Scientist: The target is a flavodoxin-like domain-containing protein from Actinomycetota: MNALVVYESLWGNTAAIAHAIAEGIGPNTRVAHTGEIDPAEAATVDLLVVGAPVHAFGLPTSGTKASVATRRVAPGDLEPELDQPPVRDWLARIQSGTGIAAAFDTRVRGPLGRGGASKIEKLLESKGFRVAHVSQGFLIANEKNPKSAASMLREGEIERARQWGAELAVLAL

The starting design is a 65-residue minibinder: MTEEEEDEAEFRANWPADRAEFRRMAAEGDELAIEFLEVPLEDAEDIARLWAIGERMMDRLGIRT

Backbone model:
Amino acid sequence: MNALVVYESLWGNTAAIAHAIAEGIGPNTRVAHTGEIDPAEAATVDLLVVGAPVHAFGLPTSGTKASVATRRVAPGDLEPELDQPPVRDWLARIQSGTGIAAAFDTRVRGPLGRGGASKIEKLLESKGFRVAHVSQGFLIANEKNPKSAASMLREGEIERARQWGAELAVLAL
Amino acid sequence: MTEEEEDEAEFRANWPADRAEFRRMAAEGDELAIEFLEVPLEDAEDIARLWAIGERMMDRLGIRT
Repeated sequence: MNALVVYESLWGNTAAIAHAIAEGIGPNTRVAHTGEIDPAEAATVDLLVVGAPVHAFGLPTSGTKASVATRRVAPGDLEPELDQPPVRDWLARIQSGTGIAAAFDTRVRGPLGRGGASKIEKLLESKGFRVAHVSQGFLIANEKNPKSAASMLREGEIERARQWGAELAVLAL
Repeated sequence: MTEEEEDEAEFRANWPADRAEFRRMAAEGDELAIEFLEVPLEDAEDIARLWAIGERMMDRLGIRT
């Protein structure tokens, strides 16, 4: 079984969840951000998992990146990653898919945390993938001035992501 | 349907639930929730304004997803 996990990440949380999912799927699962992998690879896999952070009712846009770039960052504070192509643009470049797919996001509770994984799910379906599992949201805490990538994930979310990866691997058999 | 039209349709479909939550926030004095509720939901420009207010809320709250 050939699996690929692709993500866009601003603060490292989505990247950490992507890696945990891949660990759960199996040791040979490829993990890449949207700038590291050609969308054409999506047509070659049995299982495609795609994730992004939720930003104000949806997936990050160029406007999101511009807004995040203007946030104040004190010396020593975690800086956002702004060079990863938007996941919606990466998905749009897929011509067609034939495999199984799943979507995830990293979010807060409430309306500001909606619209990420559900949008990815719809985009994957529009390309021909069979979406085999309900999309998953992984929760972050509102942490002022985080110092380390991925430090905002709520306790237990990494392990939950790993377990979800194992579930996806079973479905892809 | 264009990708923008799909995004707008999804936002409209969730609007009643979103609006209810923003009403609770506004009742507690949240200035951005008050601003959010003042935007009419008439056209794509209105939706773009609502999304921009959402980005300002993310920034003010320090949310890092």

How does it sit?

Colleague: Every structure and binding outcome here is computed, not measured. The binder's three helices gather Phe11, Phe22, Phe36 and Trp51 around target Phe57. Acidic residues on helix 1 pair with target Arg88, Arg114 and Lys119, while helix 3 covers target His55, Ala56 and Leu112. The binder's tail loop reaches target Trp11 and Asn13.

Scientist: Does p.Arg64Leu, in that tail, outperform the starting design?

Colleague: No, it is predicted to underperform. Leucine keeps the contacts with target Trp11 and Pro146, adds Met152 and removes a like charge near Arg71. However, binder Glu55 loses its hydrogen bonds to target His55 and Thr64, which may outweigh that. The start remains the parent sequence, the design that substitutions build on.

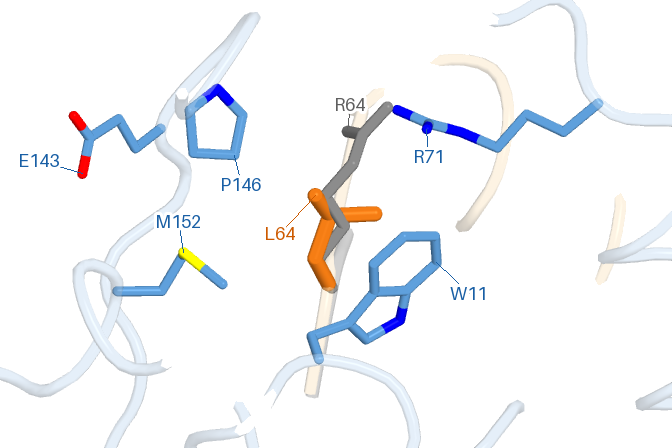
Substitution p.Arg64Leu, old side chain gray and new orange, with target Trp11, Arg71, Pro146 and Met152 in blue. Throughout, dashed lines are the polar contacts of just the one model drawn; the text counts only contacts that most of the models share.

Scientist: Will the target be bound less tightly after p.Asp7Glu + p.Asp18Phe, in helix 1?

Colleague: Yes, less tightly in the prediction. The parent's Asp7 forms salt bridges with target Arg88 and Lys119, and its Asp18 with Arg114. Phenylalanine cannot form one, but this candidate has no reliable placement, so the cause is uncertain.

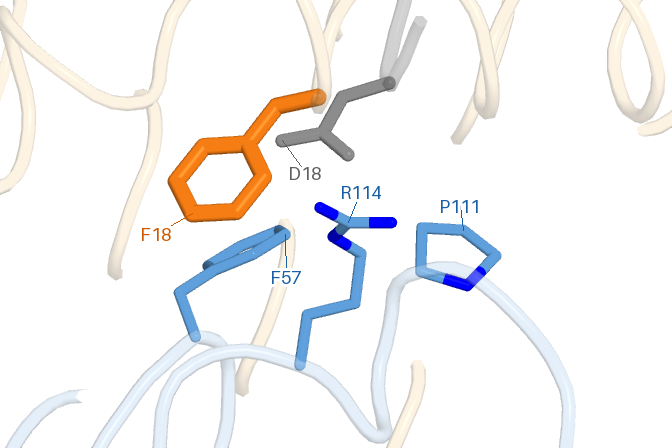
Substitution p.Asp18Phe with target Phe57, Pro111 and Arg114.

Scientist: Could p.Leu61Tyr + p.Thr65Pro boost affinity?

Colleague: Yes, predicted binding improves, and this becomes the parent sequence. Tyr61, ending helix 3, keeps the backbone hydrogen bond to target Asn142 and adds packing against Leu112. Terminal Pro65 retains target Asn13, Pro53 and Ile140, trading Val54, Thr106 and Arg107 for His55. Binder Gly62 also gains a backbone bond to target Glu143. Better hydrophobic cover and a stiffer tail may help, but neither substitution can be credited alone.

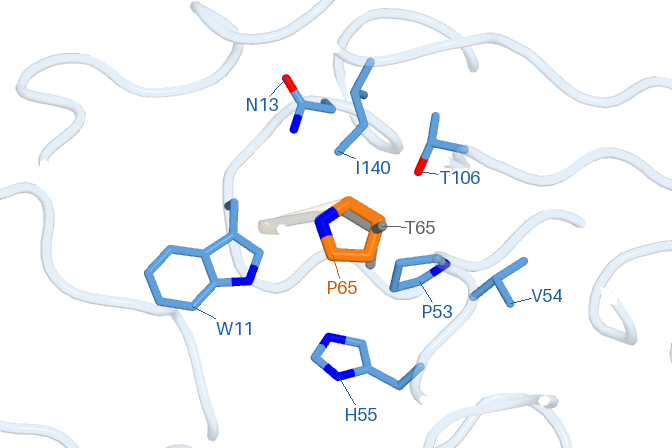
Substitution p.Thr65Pro with target Asn13, Pro53, His55 and Ile140.

Scientist: Does p.Leu50Ile, in helix 3, outperform the new parent?

Colleague: No, it is expected to bind less well. Isoleucine rests against target Phe57, which leucine only grazed, but binder Met58 loses target Ala56. Branching close to the backbone may disturb how the helix sits.

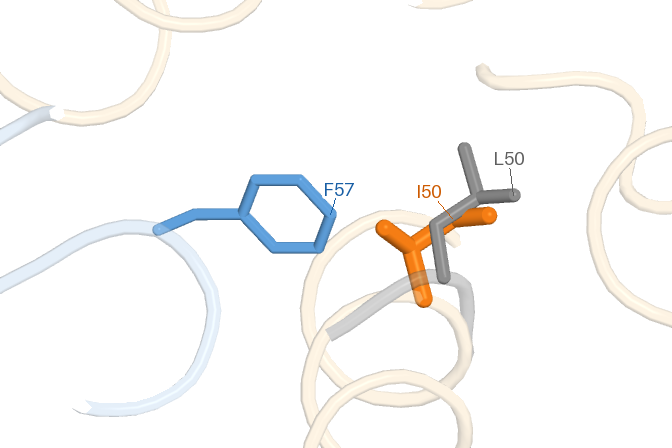
Substitution p.Leu50Ile beside target Phe57.

Scientist: Will binding loosen with p.Phe11Leu + p.Pro65Ile?

Colleague: Yes, predicted binding is far weaker. The pair removes a helix 1 ring from target Phe57 and the tail's proline from target Pro53, His55 and Ile140. The resulting complex is too uncertain to show what either replacement does.

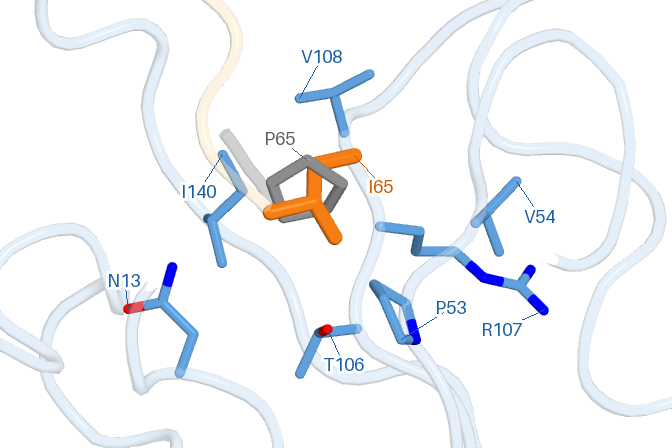
Substitution p.Pro65Ile with target Asn13, Pro53 and Ile140.

Scientist: Could p.Asp18Arg strengthen binding?

Colleague: No, computed binding stays about level, and Asp18 is kept. Arginine leaves target Pro111 and Arg114 to lie against Phe57 and hydrogen bond to its backbone. These new contacts may compensate for the lost salt bridge.

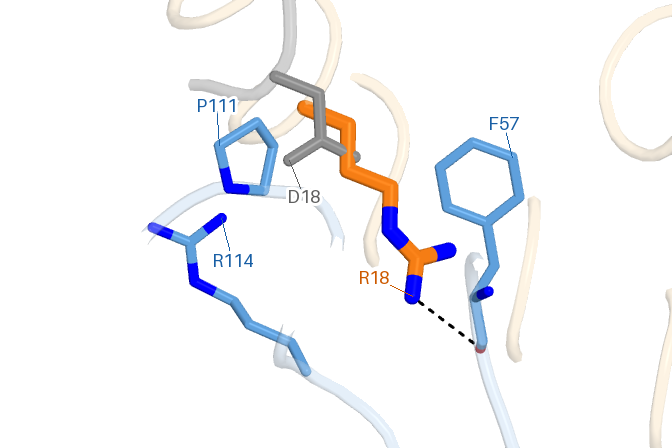
Substitution p.Asp18Arg with target Phe57, Pro111 and Arg114.

Scientist: Does the p.Met57Arg + p.Ile63Arg candidate beat the parent sequence?

Colleague: No, it is predicted to fall far short. In the tail, Arg63 keeps target Val108 and adds Ile140 and Asn142. But on helix 3, Arg57 abandons methionine's contact with target Leu112, and Tyr61 loses that residue too. Charge may suit this hydrophobic patch poorly, though the two effects cannot be separated.

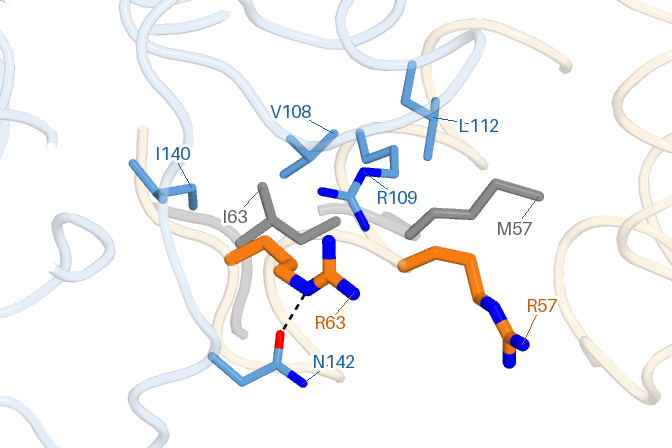
Substitutions p.Met57Arg + p.Ile63Arg with target Val108, Leu112, Ile140 and Asn142.

Scientist: Will the target be held less tightly after p.Met58Phe + p.Arg64Ser?

Colleague: No, about equally tightly as modelled, so the parent stays. On helix 3, Phe58 keeps target His55 but exchanges Ala56 and Leu112 for Thr64, Val68 and a backbone bond to Arg71. Ser64 still touches target Trp11 and Pro146, without arginine's hydrogen bond to Glu143. Gains and losses may cancel.

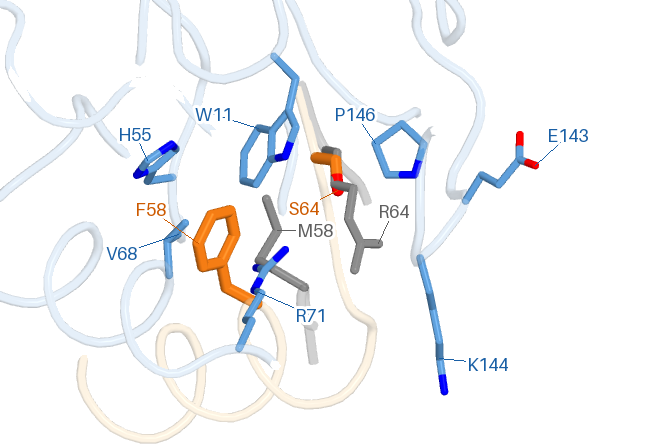
Substitutions p.Met58Phe + p.Arg64Ser with target Trp11, His55, Val68 and Pro146.

Scientist: Could p.Gly54Trp + p.Gly62Gln raise affinity?

Colleague: No, predicted affinity drops sharply. Where glycine on helix 3 made little contact, Trp54 spreads over target Val54 through Phe57 and Leu112. In the tail, Gln62 adds target Lys144. Binder Phe22 loses target Phe57, however, and binder Glu55 loses its salt bridge to Arg71. Perhaps the glycines allow a close fit or a turn that added contacts cannot replace.

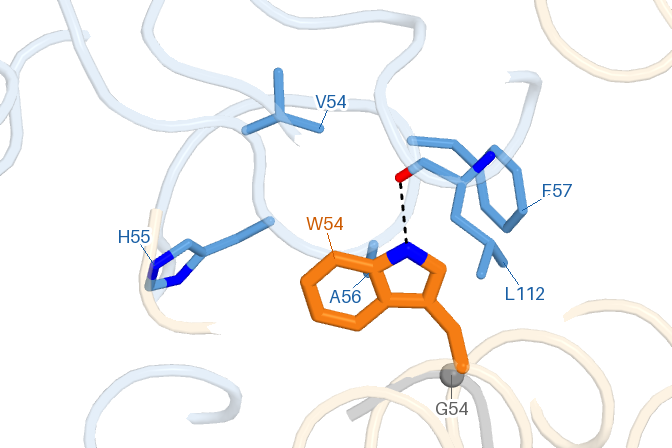
Substitution p.Gly54Trp with target Val54, His55, Ala56, Phe57 and Leu112.

Scientist: Does p.Phe22Asn + p.Phe36Tyr outperform the parent?

Colleague: No, it fares far worse in the prediction. Both phenylalanines, on helices 1 and 2, touch target Phe57, and Phe22 also meets target Pro111. Adding polarity plausibly disrupts that cluster, although no dependable arrangement emerges to confirm it.

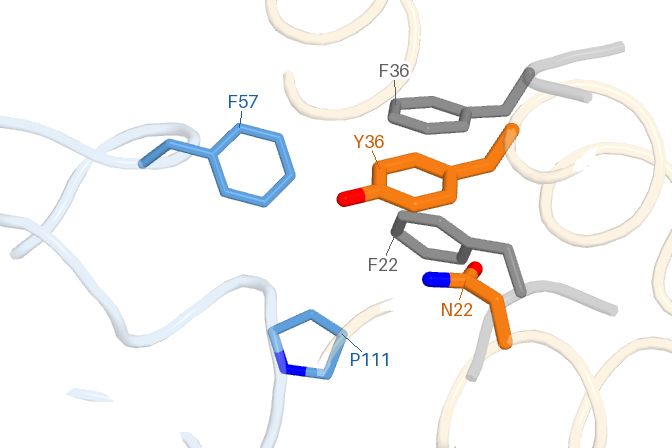
Substitutions p.Phe22Asn + p.Phe36Tyr with target Phe57 and Pro111.

Scientist: Will p.Pro65Leu weaken the hold on the target?

Colleague: Yes, weaker binding is expected. Leucine keeps target Asn13, Pro53 and Ile140, loses His55, and adds Val54, Thr106 and Arg107. Those broader contacts do not explain the decline; proline's rigidity may matter more than reach.

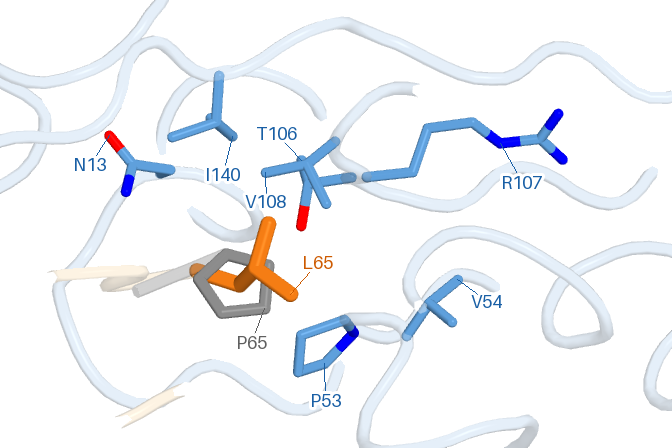
Substitution p.Pro65Leu with target Pro53, Thr106, Arg107 and Ile140.

Scientist: Could p.Gly62Gln + p.Ile63Trp, both in the tail, boost binding?

Colleague: No, computed binding is greatly reduced. Trp63 keeps target Val108 and reaches Leu112 and Asn142, just as binder Tyr61 loses those two partners. Gln62 also lacks glycine's backbone bond to target Glu143. The extra bulk may displace existing contacts.

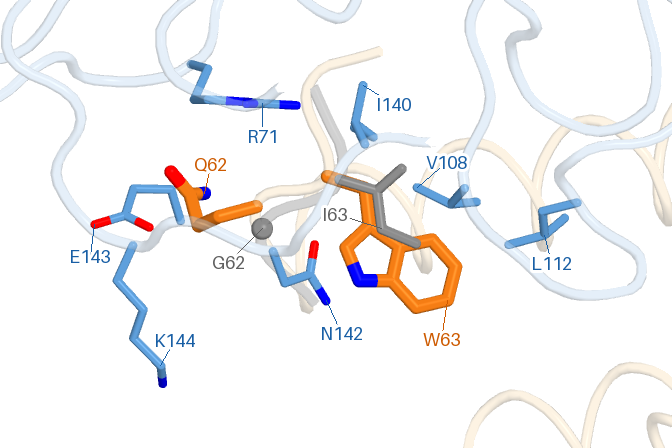
Substitutions p.Gly62Gln + p.Ile63Trp with target Val108, Leu112, Asn142 and Glu143.

Scientist: Does p.Phe11Leu + p.Asp18Tyr bind better than the parent sequence?

Colleague: No, it is predicted to bind worse. Leu11 fails to maintain phenylalanine's contact with target Phe57. Tyr18 lies against target Phe57, Pro111 and Arg114 but gives up the salt bridge. Either loss on helix 1 could contribute.

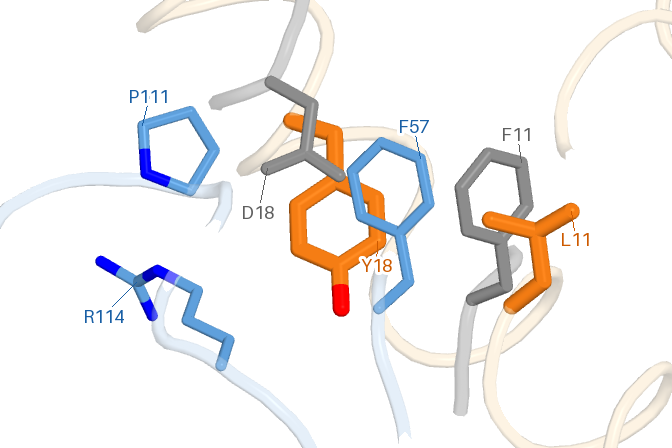
Substitutions p.Phe11Leu + p.Asp18Tyr with target Phe57, Pro111 and Arg114.

Scientist: Will the target be bound less tightly after p.Glu10Gln?

Colleague: No, more tightly by prediction, and this candidate becomes the parent sequence. On helix 1, Glu10 was pairing with target Lys122. Gln10 instead settles against target Gly115 and hydrogen bonds to its backbone. A neutral amide can donate as well as accept hydrogen bonds, which may suit that loop. Binder Ile63 also gains target Leu112.

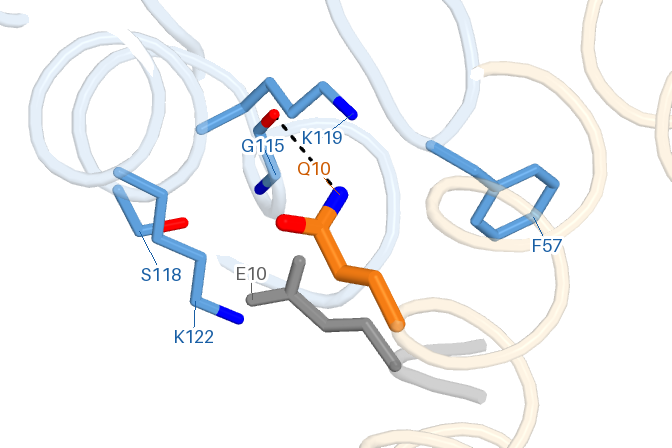
Substitution p.Glu10Gln with target Gly115, Ser118 and Lys122.

Scientist: Could p.Glu21Asn + p.Glu55Gln improve affinity?

Colleague: No, modelled affinity falls. Asn21, on helix 1, still touches target Pro111. Gln55, on helix 3, keeps target Thr64 but leaves Ala56, hydrogen bonding to the His55 backbone instead. Binder Gln10 and Ile63 also lose their packing against target Gly115 and Leu112, respectively. The value of replacing an acid with an amide seems to depend on the site.

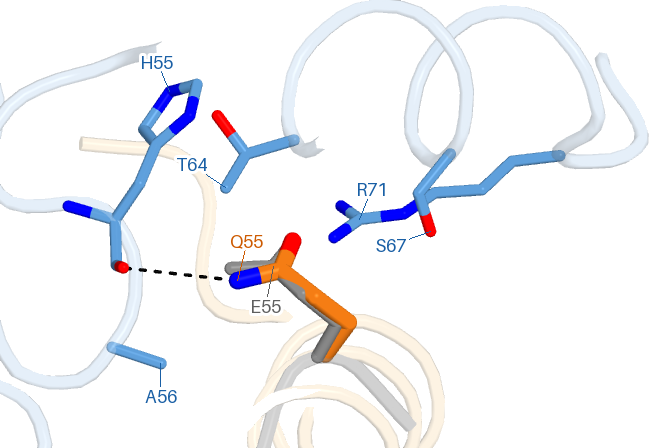
Substitution p.Glu55Gln with target His55, Ala56 and Thr64.

Scientist: Does p.Trp15Leu + p.Pro65Leu outperform the parent?

Colleague: No, it is expected to underperform. Neither residue at position 15, in helix 1, contacts the target consistently. Leu65 again reaches more widely than proline, including target Thr106 and Arg107. The result agrees with the earlier candidate carrying that leucine alone, leaving the role of Trp15 unresolved.

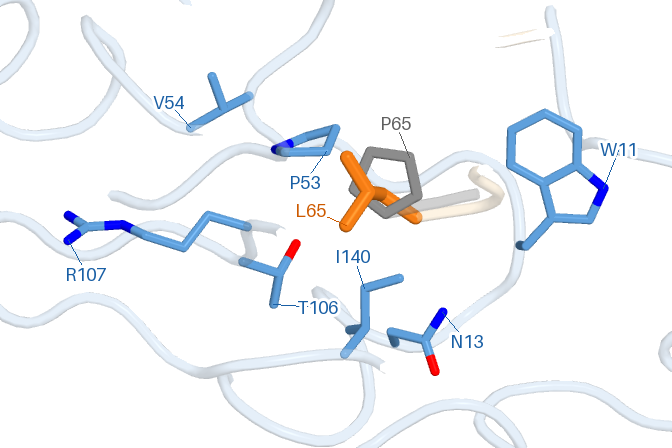
Substitution p.Pro65Leu with target Asn13, Pro53, Thr106 and Arg107.

Scientist: Will binding loosen with p.Glu21Asp + p.Arg64Lys?

Colleague: No, it is predicted to tighten, and both are kept. The shorter Asp21 stays against target Pro111 and adds a salt bridge to Arg114. Lys64 preserves packing with target Trp11 and Pro146 and hydrogen bonds to the Glu143 and Lys144 backbones, although it sits near the positive Arg71. The new salt bridge is a plausible cause, but neither substitution appears alone.

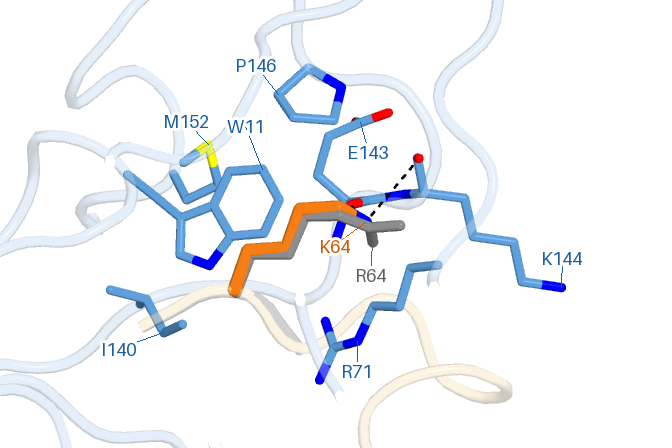
Substitution p.Arg64Lys with target Trp11, Arg71, Glu143, Lys144 and Pro146.

Scientist: Which design is best overall?

Colleague: That candidate, carrying p.Glu10Gln + p.Glu21Asp + p.Leu61Tyr + p.Arg64Lys + p.Thr65Pro. Its interface is confidently modelled, and its predicted binding is far better than the start's. Its sequence is: MTEEEEDEAQFRANWPADRADFRRMAAEGDELAIEFLEVPLEDAEDIARLWAIGERMMDRYGIKP

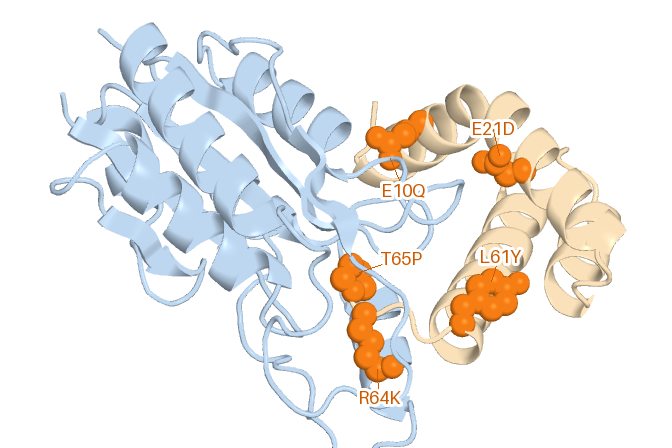
The final complex, with the target pale blue, the binder pale orange and side chains that differ from the start as orange spheres.

Scientist: What does this target want from a binder?

Colleague: The predictions favor aromatic residues at binder positions 11, 22, 36 and 51 around target Phe57, with binder Met57, Met58, Tyr61 and Ile63 covering target Leu112. On helix 1, they favor acids facing target Arg88, Arg114 and Lys119, but neutral glutamine at position 10; arginine is tolerated at 18. The preferred tail offers backbone hydrogen bonds, with glycine at 62, a polar residue such as lysine at 64, and proline at 65.

They argue against leucine at 64 or 65 and isoleucine at 50. Judging only from paired substitutions, they also discourage shrinking Phe11, adding polarity to the hydrophobic clusters, and adding bulk at 54, 62 or 63. A side chain that touches more of the target is often no gain when its neighbours lose their own contacts.